# A nanobody against 4a-hydroxytetrahydrobiopterin dehydratase, question by question

What are the two partners?

The target is 4a-hydroxytetrahydrobiopterin dehydratase from Nitrosomonadaceae, an enzyme that helps regenerate the pterin cofactor of aromatic amino acid hydroxylases. The sequence may be one domain of it. The binder is a nanobody of 123 residues.

Target sequence: MDENAEQLWICKDHPPSLFRRFQFDGYNSLRIFLDRLADLSKETEYYPDISFGLNYANITVYASNEKVLSEDDKAFAQRVDELIDPT

Starting nanobody: QVQLQESGGGLVQAGSSLRLACAATGSIFRILAMGWYRQAPGKQRGMVAIILDSGRTYYADSVKGRFTISRDNAKNTVYLQMNSLKPEDTATYYCHALIASSDDDDDDVTDYWGQGTQVTVSS

Here is the predicted structure of the unmutated complex.
Amino acid sequence: MDENAEQLWICKDHPPSLFRRFQFDGYNSLRIFLDRLADLSKETEYYPDISFGLNYANITVYASNEKVLSEDDKAFAQRVDELIDPT
Amino acid sequence: QVQLQESGGGLVQAGSSLRLACAATGSIFRILAMGWYRQAPGKQRGMVAIILDSGRTYYADSVKGRFTISRDNAKNTVYLQMNSLKPEDTATYYCHALIASSDDDDDDVTDYWGQGTQVTVSS
Repeated sequence: MDENAEQLWICKDHPPSLFRRFQFDGYNSLRIFLDRLADLSKETEYYPDISFGLNYANITVYASNEKVLSEDDKAFAQRVDELIDPT
Repeated sequence: QVQLQESGGGLVQAGSSLRLACAATGSIFRILAMGWYRQAPGKQRGMVAIILDSGRTYYADSVKGRFTISRDNAKNTVYLQMNSLKPEDTATYYCHALIASSDDDDDDVTDYWGQGTQVTVSS
């Protein structure tokens, strides 16, 4: 049931970024995730690139300095991971 | 069947404004989300702005404060108001929508893309 359990952020070089695809059971779960992500983005002033369909969201965190991924970039990605399992 | 039709693109000078529109027609029960994406030559398609059926909006950091997405539910149309245009905004702009064709939960939900409209901003 945990379809996201083995997915990891993929490091890309062109441009430097972290990419992860999140899976959902349907639109309601996706919308809750997107709402939580919007709140996280407002709190942190960190705005990832987002695309989605019915049951997935593709999230891209670009390197904030546009040259190399920073520890802050990676920390944001970890906080996004925490949005999919509120227990 | 649903069709998305974009309008409002063109060639403008830097600092100008444009308003894009995307109208959805066809077998539409409910539009769950609409948005705009853009692609410049040699680049990947990226998000510009998204609006959900709740009214919640999302913007790419590069356009925040300059672009405003809005929706007219009566016309099934989404708008992108683009102010203070820069040459970097030059791209093909694509409309995207997640649409339910009937009242049957998620069974008839799928996404649709427009054919794209060109925006060119000269310096």

## The site

What does the nanobody face?

It faces target helix residues from Y27 to S41, strand D49 to F52, and nearby loops containing E45, Y47, P48, G53 and L54. The surface mixes greasy residues (L34, L37, A38, I50, F52) with acidic ones (D35, D39, E45).

At the start, binder L98 lies against target Y27, F52 and L54, and binder I50 against target I50 and F52. Binder R56 forms a salt bridge with target D39, while binder Y58 rests on target L34, A38 and I50. Every structure and every verdict below comes from a model's prediction; none has been tested in the laboratory.

## CDR3 and CDR2 on the helix and strand

What happens if the CDR3 leucine becomes a large aromatic, L98W? The leucine touches target Y27, F52 and L54.

The swap is computed to be favorable, and this candidate becomes the current lead. W98 keeps those three neighbors and adds target G53. The whole pose shifts, however, and contacts made by binder L32, A33 and Y37 are lost, so the gain can't be traced to the new side chain's contacts alone.

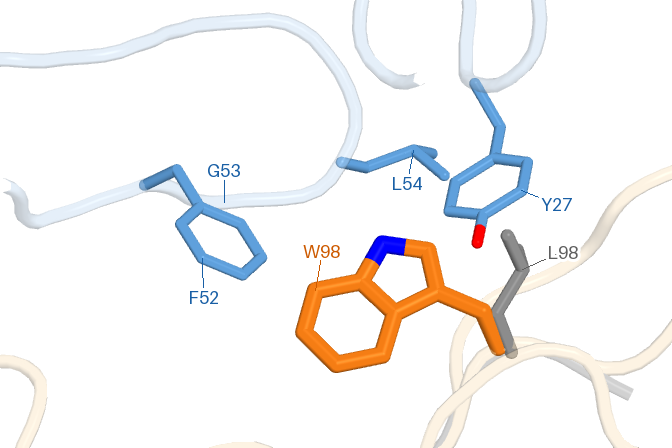
Close-up of L98W, with the old side chain gray, the new one orange and target residues Y27, F52, G53 and L54 blue. In every panel, a dashed line is a polar contact in that particular model; the text follows the consensus of the predictions, so the two can differ.

Can one positive side chain in CDR2 stand in for another, as in R56K? In the current lead, R56 forms a salt bridge with target D35 and packs against A38.

This candidate ranks far lower, and the current lead stays. K56 still finds acidic partners, touching target D35, A38 and D39 and pairing with D39. The pose shifts again, and the contacts at this position don't explain so large a drop.

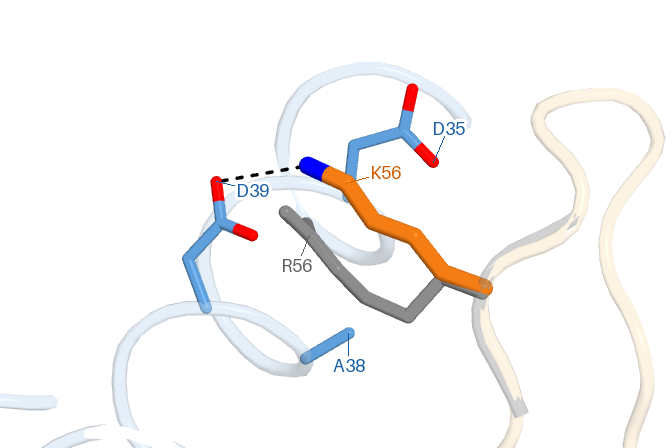
Close-up of R56K, with target residues D35, A38 and D39.

## Several loops at once

What if all three loops change together, with A33G/D53P/D111Y? Binder A33 has no steady contact in this pose, D53 forms a salt bridge with target R31, and D111 packs on target L54.

The combination is expected to reduce affinity greatly, so it is set aside. The model finds no placement it trusts, which leaves no new contacts to read. Proline can't carry the charge that D53 offers R31, which may contribute, but the three swaps can't be separated.

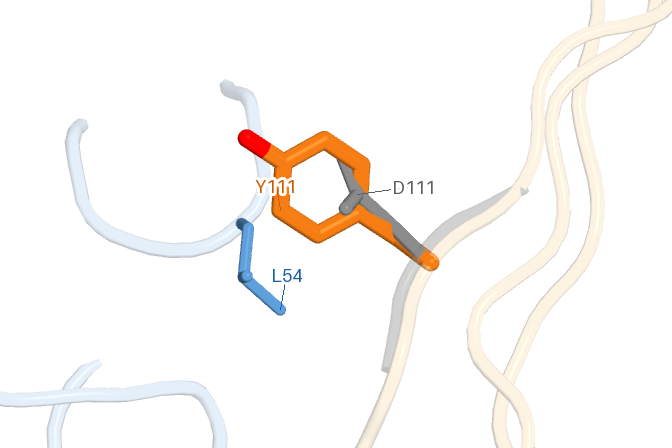
Close-up of D111Y, the variant laid onto the earlier design's pose, with target residue L54.

How does the site take I50Y/R56P/D106P? Binder I50 sits on target F52, R56 pairs with target D35 and packs on A38, and D106 hydrogen-bonds to target N28 while packing on it.

The model predicts a large loss here, and the current lead is unchanged. Once more the predicted placement is too uncertain to interpret. Two of the swaps put proline where a charged side chain had a partner, a plausible but unproven cause.

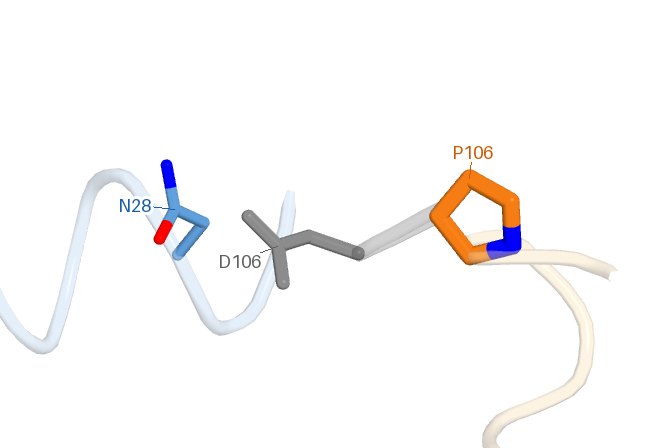
Close-up of D106P, the variant laid onto the earlier design's pose, with target residue N28.

Does lysine at 56 fare differently in company, as R30N/R56K/Y58F? R30 has no steady target contact, R56 pairs with target D35 and packs on A38, and Y58 packs on target I50 and F52.

Together these swaps are computed to be favorable, and the candidate becomes the current lead. N30 still touches nothing steadily. K56 pairs with target D39 and packs on A38 and D39, while F58 now covers target L34, L37, A38 and I50. A nonpolar ring probably suits that greasy patch, though the trio doesn't show which swap matters.

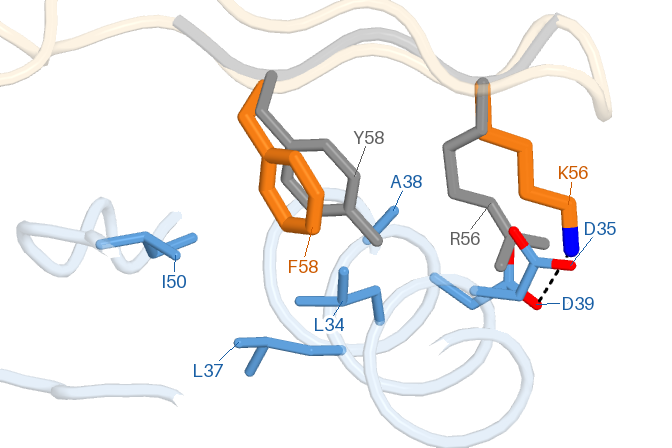
Close-up of Y58F and R56K, with target residues L34, D35, L37, A38, D39 and I50.

## CDR3 beside Y27, and its neighbors

Does position 98 need its aromatic ring, or will W98M do? W98 packs on target Y27, L30, F52, G53 and L54, and its side chain hydrogen-bonds to the backbone of G53.

Methionine is expected to enhance affinity, and it joins the current lead. It gives up L30 and the hydrogen bond but keeps the other four neighbors, while the backbone of binder L32 regains a hydrogen bond to target Y27. The likely lesson is that a flexible, nonpolar side chain can serve here without a ring.

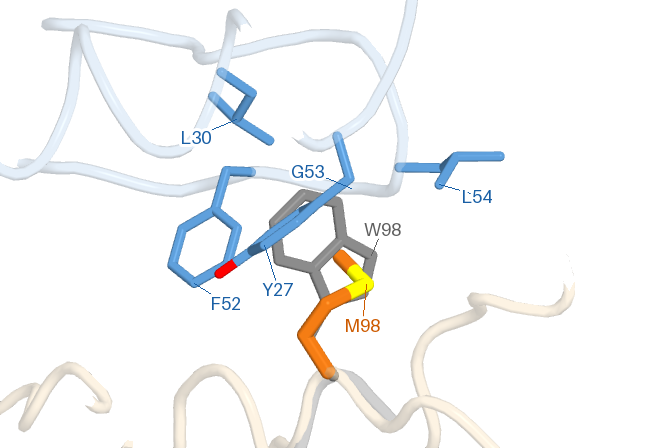
Close-up of W98M, with target residues Y27, L30, F52, G53 and L54.

What about residues that don't reach the target, as in I31L/S101D? Neither I31 in CDR1 nor S101 in CDR3 has a steady target contact.

The pair ranks lower, and the current lead holds. L31 and D101 make no steady contact either, and binder K64 even gains a hydrogen bond to target Y47. The interface offers no explanation for the result.

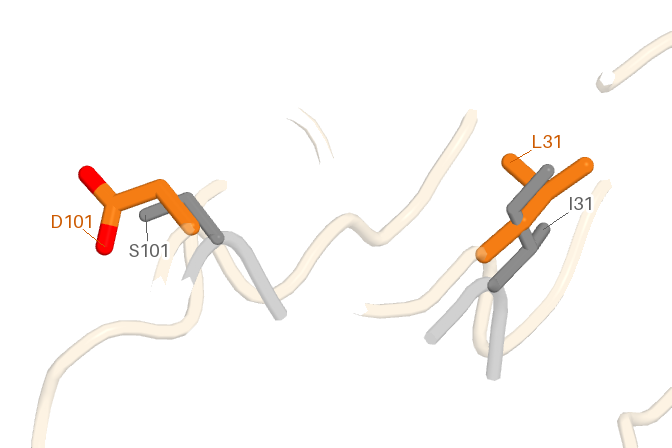
Close-up of I31L and S101D, where no target residue is close enough to be drawn.

Can the same three-loop set take other side chains, A33K/D53N/D111L? A33 now packs on target F52, D53 pairs with target R31, and D111 only grazes target F52 and G53.

The outcome is computed to be strongly unfavorable, and the current lead remains. No reliable pose emerges. Lysine would bring a charge to the greasy spot beside F52, and asparagine can't form a salt bridge with R31; either might hurt, but the blame can't be divided.

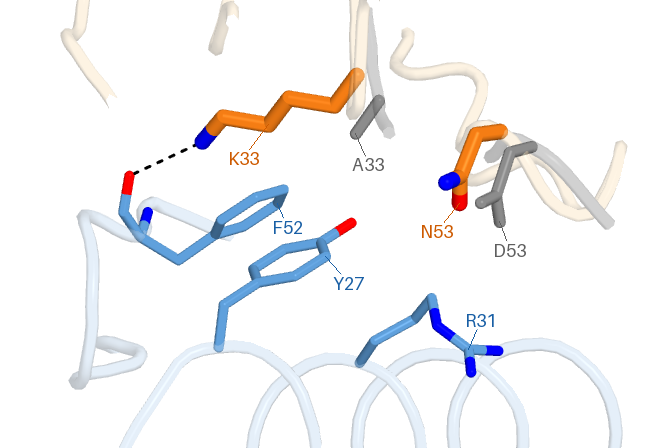
Close-up of A33K and D53N, with target residues Y27, R31 and F52.

Is there room for a ring at the end of CDR3, in V109F? The valine packs on target Y27 and L54.

Affinity is expected to fall, so valine stays in the current lead. F109 touches the same two residues, but the backbone hydrogen bond from binder L32 to target Y27 disappears, as does the packing of binder M98 on Y27. The larger side chain may be crowding its neighbors.

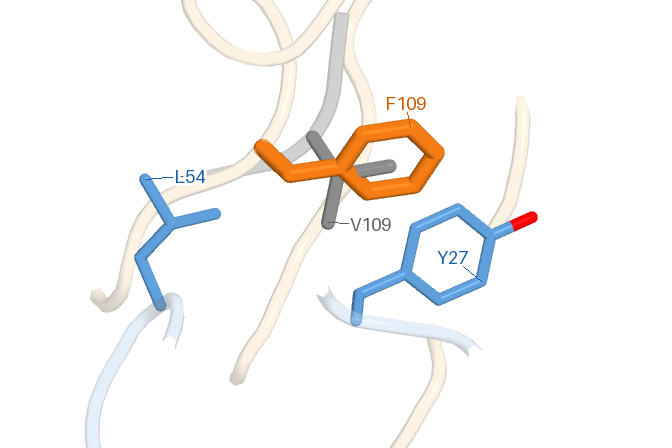
Close-up of V109F, with target residues Y27 and L54.

## CDR2 over the 34–39 helix

Does the patch under position 58 need a ring, or does F58L suffice? F58 packs on target L34, L37, A38 and I50.

The two rank about level, so the current lead keeps phenylalanine. L58 loses L34 but holds the other three. Both side chains are nonpolar, which probably matters more here than the ring.

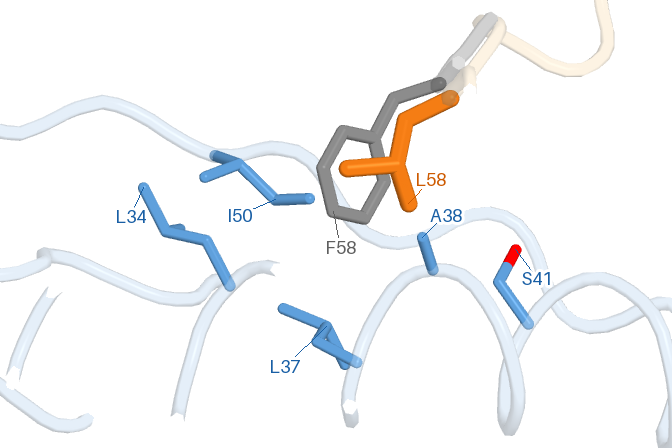
Close-up of F58L, with target residues L34, L37, A38, S41 and I50.

What does the charge at 56 contribute, judged by K56T? The lysine packs on target D35, A38 and D39 and forms a salt bridge with D39.

Losing it is computed to be highly unfavorable, and the current lead is kept. T56 manages a hydrogen bond to target D35, but the salt bridge is gone. Binder D53 and M98 pick up contacts with target Y27 and L30, without rescuing the candidate. A short, neutral side chain likely can't replace a positive one between two acids.

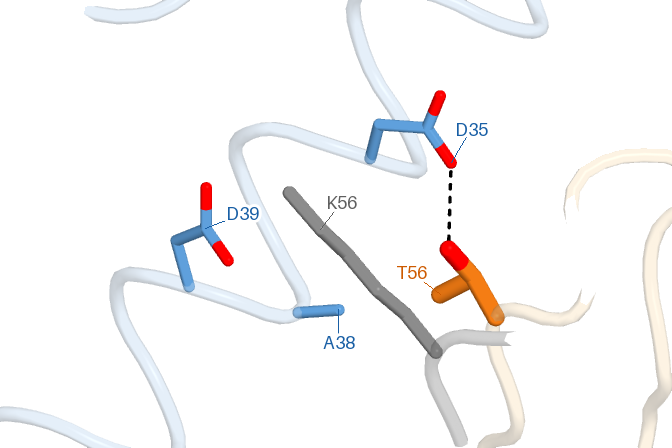
Close-up of K56T, with target residues D35, A38 and D39.

What does a single hydroxyl do at position 58, in F58Y? The phenylalanine covers target L34, L37, A38 and I50.

This candidate ranks far below the current lead, which stands. Y58 holds on to A38 and I50 but loses both leucines. The added polar group is probably a poor match for this greasy patch.

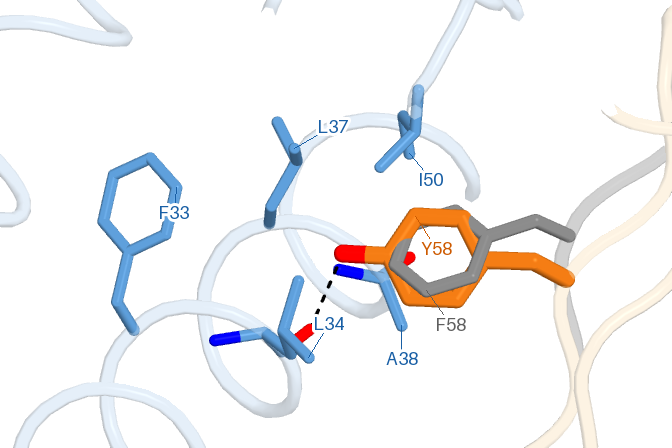
Close-up of F58Y, with target residues F33, L34, L37, A38 and I50.

## From the Y47 loop to the strand

What follows from changing the edge of CDR2 and the middle of CDR3 together, Y59R/M98V? Y59 only brushes target Y47, while M98 packs on target Y27, F52, G53 and L54.

The pair is expected to enhance affinity, and it becomes the current lead. R59 forms a salt bridge with target E45 and packs on Y47, and binder K64 also pairs with E45. V98 is smaller and keeps only Y27 and F52. Opposite charges meeting at E45 offer a likely reason, but the two swaps aren't tested apart.

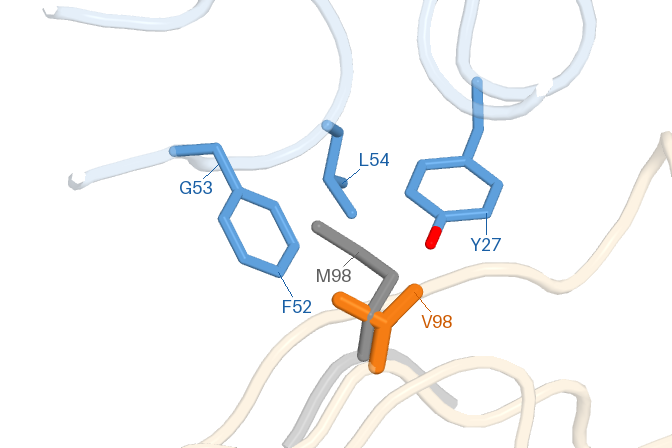
Close-up of M98V, with target residues Y27, F52, G53 and L54.

Can CDR2 hold larger side chains, S54N/F58W? S54 hydrogen-bonds to target D35, and F58 packs on target L34, L37, A38, Y47 and I50.

By the model's reckoning this is a large step down, and the current lead stays. Remarkably, N54 keeps its hydrogen bond and W58 keeps all five neighbors. Around them, binder L52 loses target L34 and D35, and K56 loses its packing on D35. Added bulk may disturb this surrounding fit, though neither swap can be singled out.

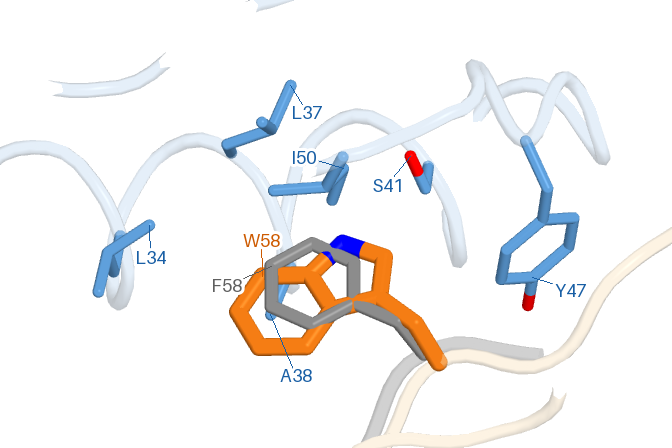
Close-up of F58W, with target residues L34, L37, A38, S41, Y47 and I50.

Would a ring suit the center of CDR2, as I50F? Binder I50 packs on target I50 and F52.

The swap is computed to be strongly unfavorable, leaving the current lead in place. F50 keeps target F52 but loses target I50. Also gone are the hydrogen bonds from binder Y37 to the backbone of target I50 and from the backbone of binder M47 to target D49. The bulkier ring probably fits less well against the strand.

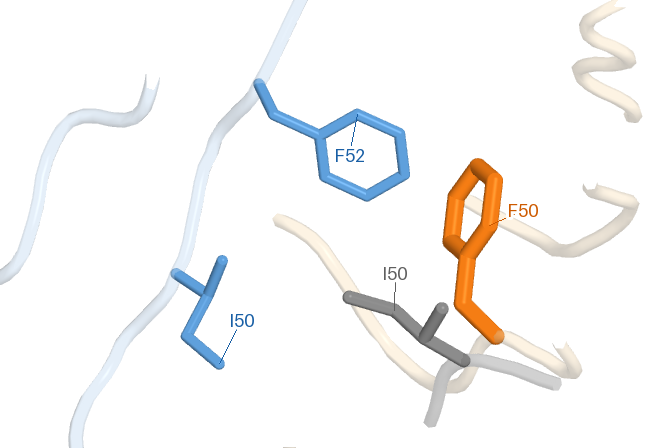
Close-up of I50F, with target residues I50 and F52.

## CDR2 and CDR3 around R31 and L54

Do more contacts mean a better candidate, as L52F/D111Y might show? L52 packs on target L34 and D35, and D111 on target L54.

This one is expected to reduce affinity sharply, and the current lead is retained. F52 of the binder reaches target R31, L34 and F52, while Y111 packs on target F52, G53 and L54 and hydrogen-bonds to the backbone of G53. Meanwhile binder A33 and Y37 lose their contacts with the strand. Two larger aromatics may gain their contacts at the expense of that fit, but the swaps come as a pair.

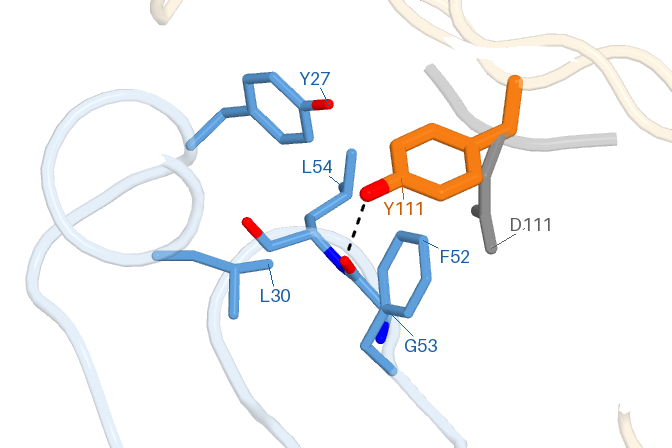
Close-up of D111Y, with target residues Y27, L30, F52, G53 and L54.

How does CDR2 respond to D53Y/S54T/F58N? D53 pairs with target R31, S54 hydrogen-bonds to target D35, and F58 packs on target L34, L37, A38, Y47 and I50.

The set ranks far lower, and the current lead doesn't change. The model can't place it with confidence. Polar asparagine is a doubtful match for the greasy patch under 58, but the three effects remain tangled.

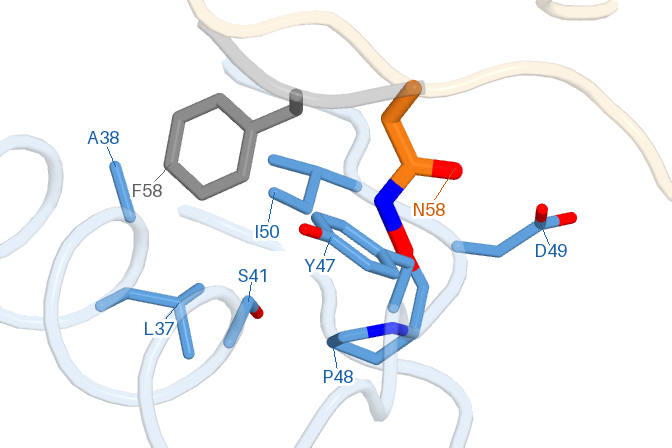
Close-up of F58N, with target residues L37, A38, S41, Y47, P48, D49 and I50.

What is the salt bridge to R31 worth by itself, judged by D53F? D53 pairs with target R31.

The candidate is computed to be roughly equal to the current lead, which keeps its aspartate. F53 scarcely meets R31, and contacts from binder K56 to target D35 and from F58 to L34 drop out. The charge pair therefore seems dispensable in this setting.

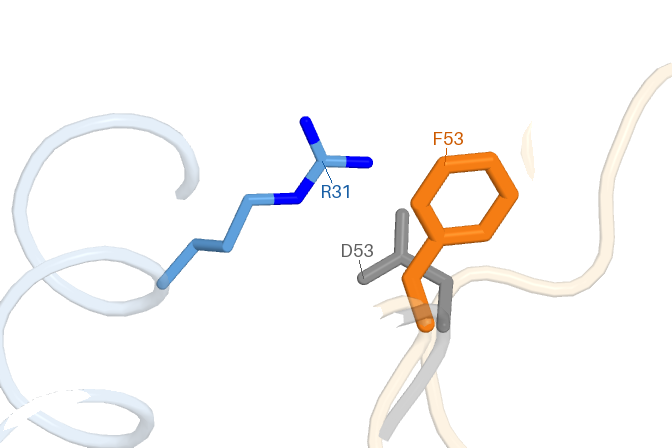
Close-up of D53F, with target residue R31.

## The finished interface

Which candidate comes out on top?

It is the one carrying R30N, R56K, Y58F, Y59R and L98V relative to the start, and it is predicted to be far better than that start.

Final nanobody: QVQLQESGGGLVQAGSSLRLACAATGSIFNILAMGWYRQAPGKQRGMVAIILDSGKTFRADSVKGRFTISRDNAKNTVYLQMNSLKPEDTATYYCHAVIASSDDDDDDVTDYWGQGTQVTVSS

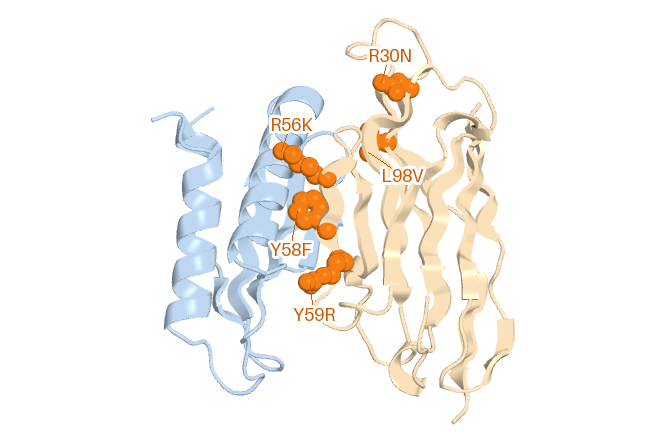
The whole final complex, target pale blue and binder pale orange, with side chains that differ from the start as orange spheres.

## What this target wants from a binder

Which positions carry the interface, and what do they need?

The predictions favor a nonpolar side chain at binder 58, over target L34, L37, A38 and I50. Phenylalanine and leucine come out about equal, and tyrosine alone is much worse. Tryptophan and asparagine appear only in losing combinations. At 56, between target D35 and D39, they favor a positive charge: threonine is much worse. Lysine's value depends on context, since it fails alone in an early lead yet belongs to a later successful trio.

At 50, isoleucine suits the strand better than phenylalanine. At 98, several nonpolar side chains work against target Y27 and F52; methionine improves on tryptophan, while valine's own share is hidden by Y59R. That arginine, with K64, places positive charge near target E45, a promising but unseparated feature.

What is best avoided?

Bulk at 109 is disfavored, and so is polarity under 58. Aspartate at 53 looks optional, since phenylalanine alone matches it, though proline, asparagine and tyrosine there all sit in failed combinations. Changes at 33, 52, 54, 106 and 111 also fail only in company, so their separate costs stay open. Above all, extra contacts don't guarantee a better prediction: the fit of the whole surface appears to count for more.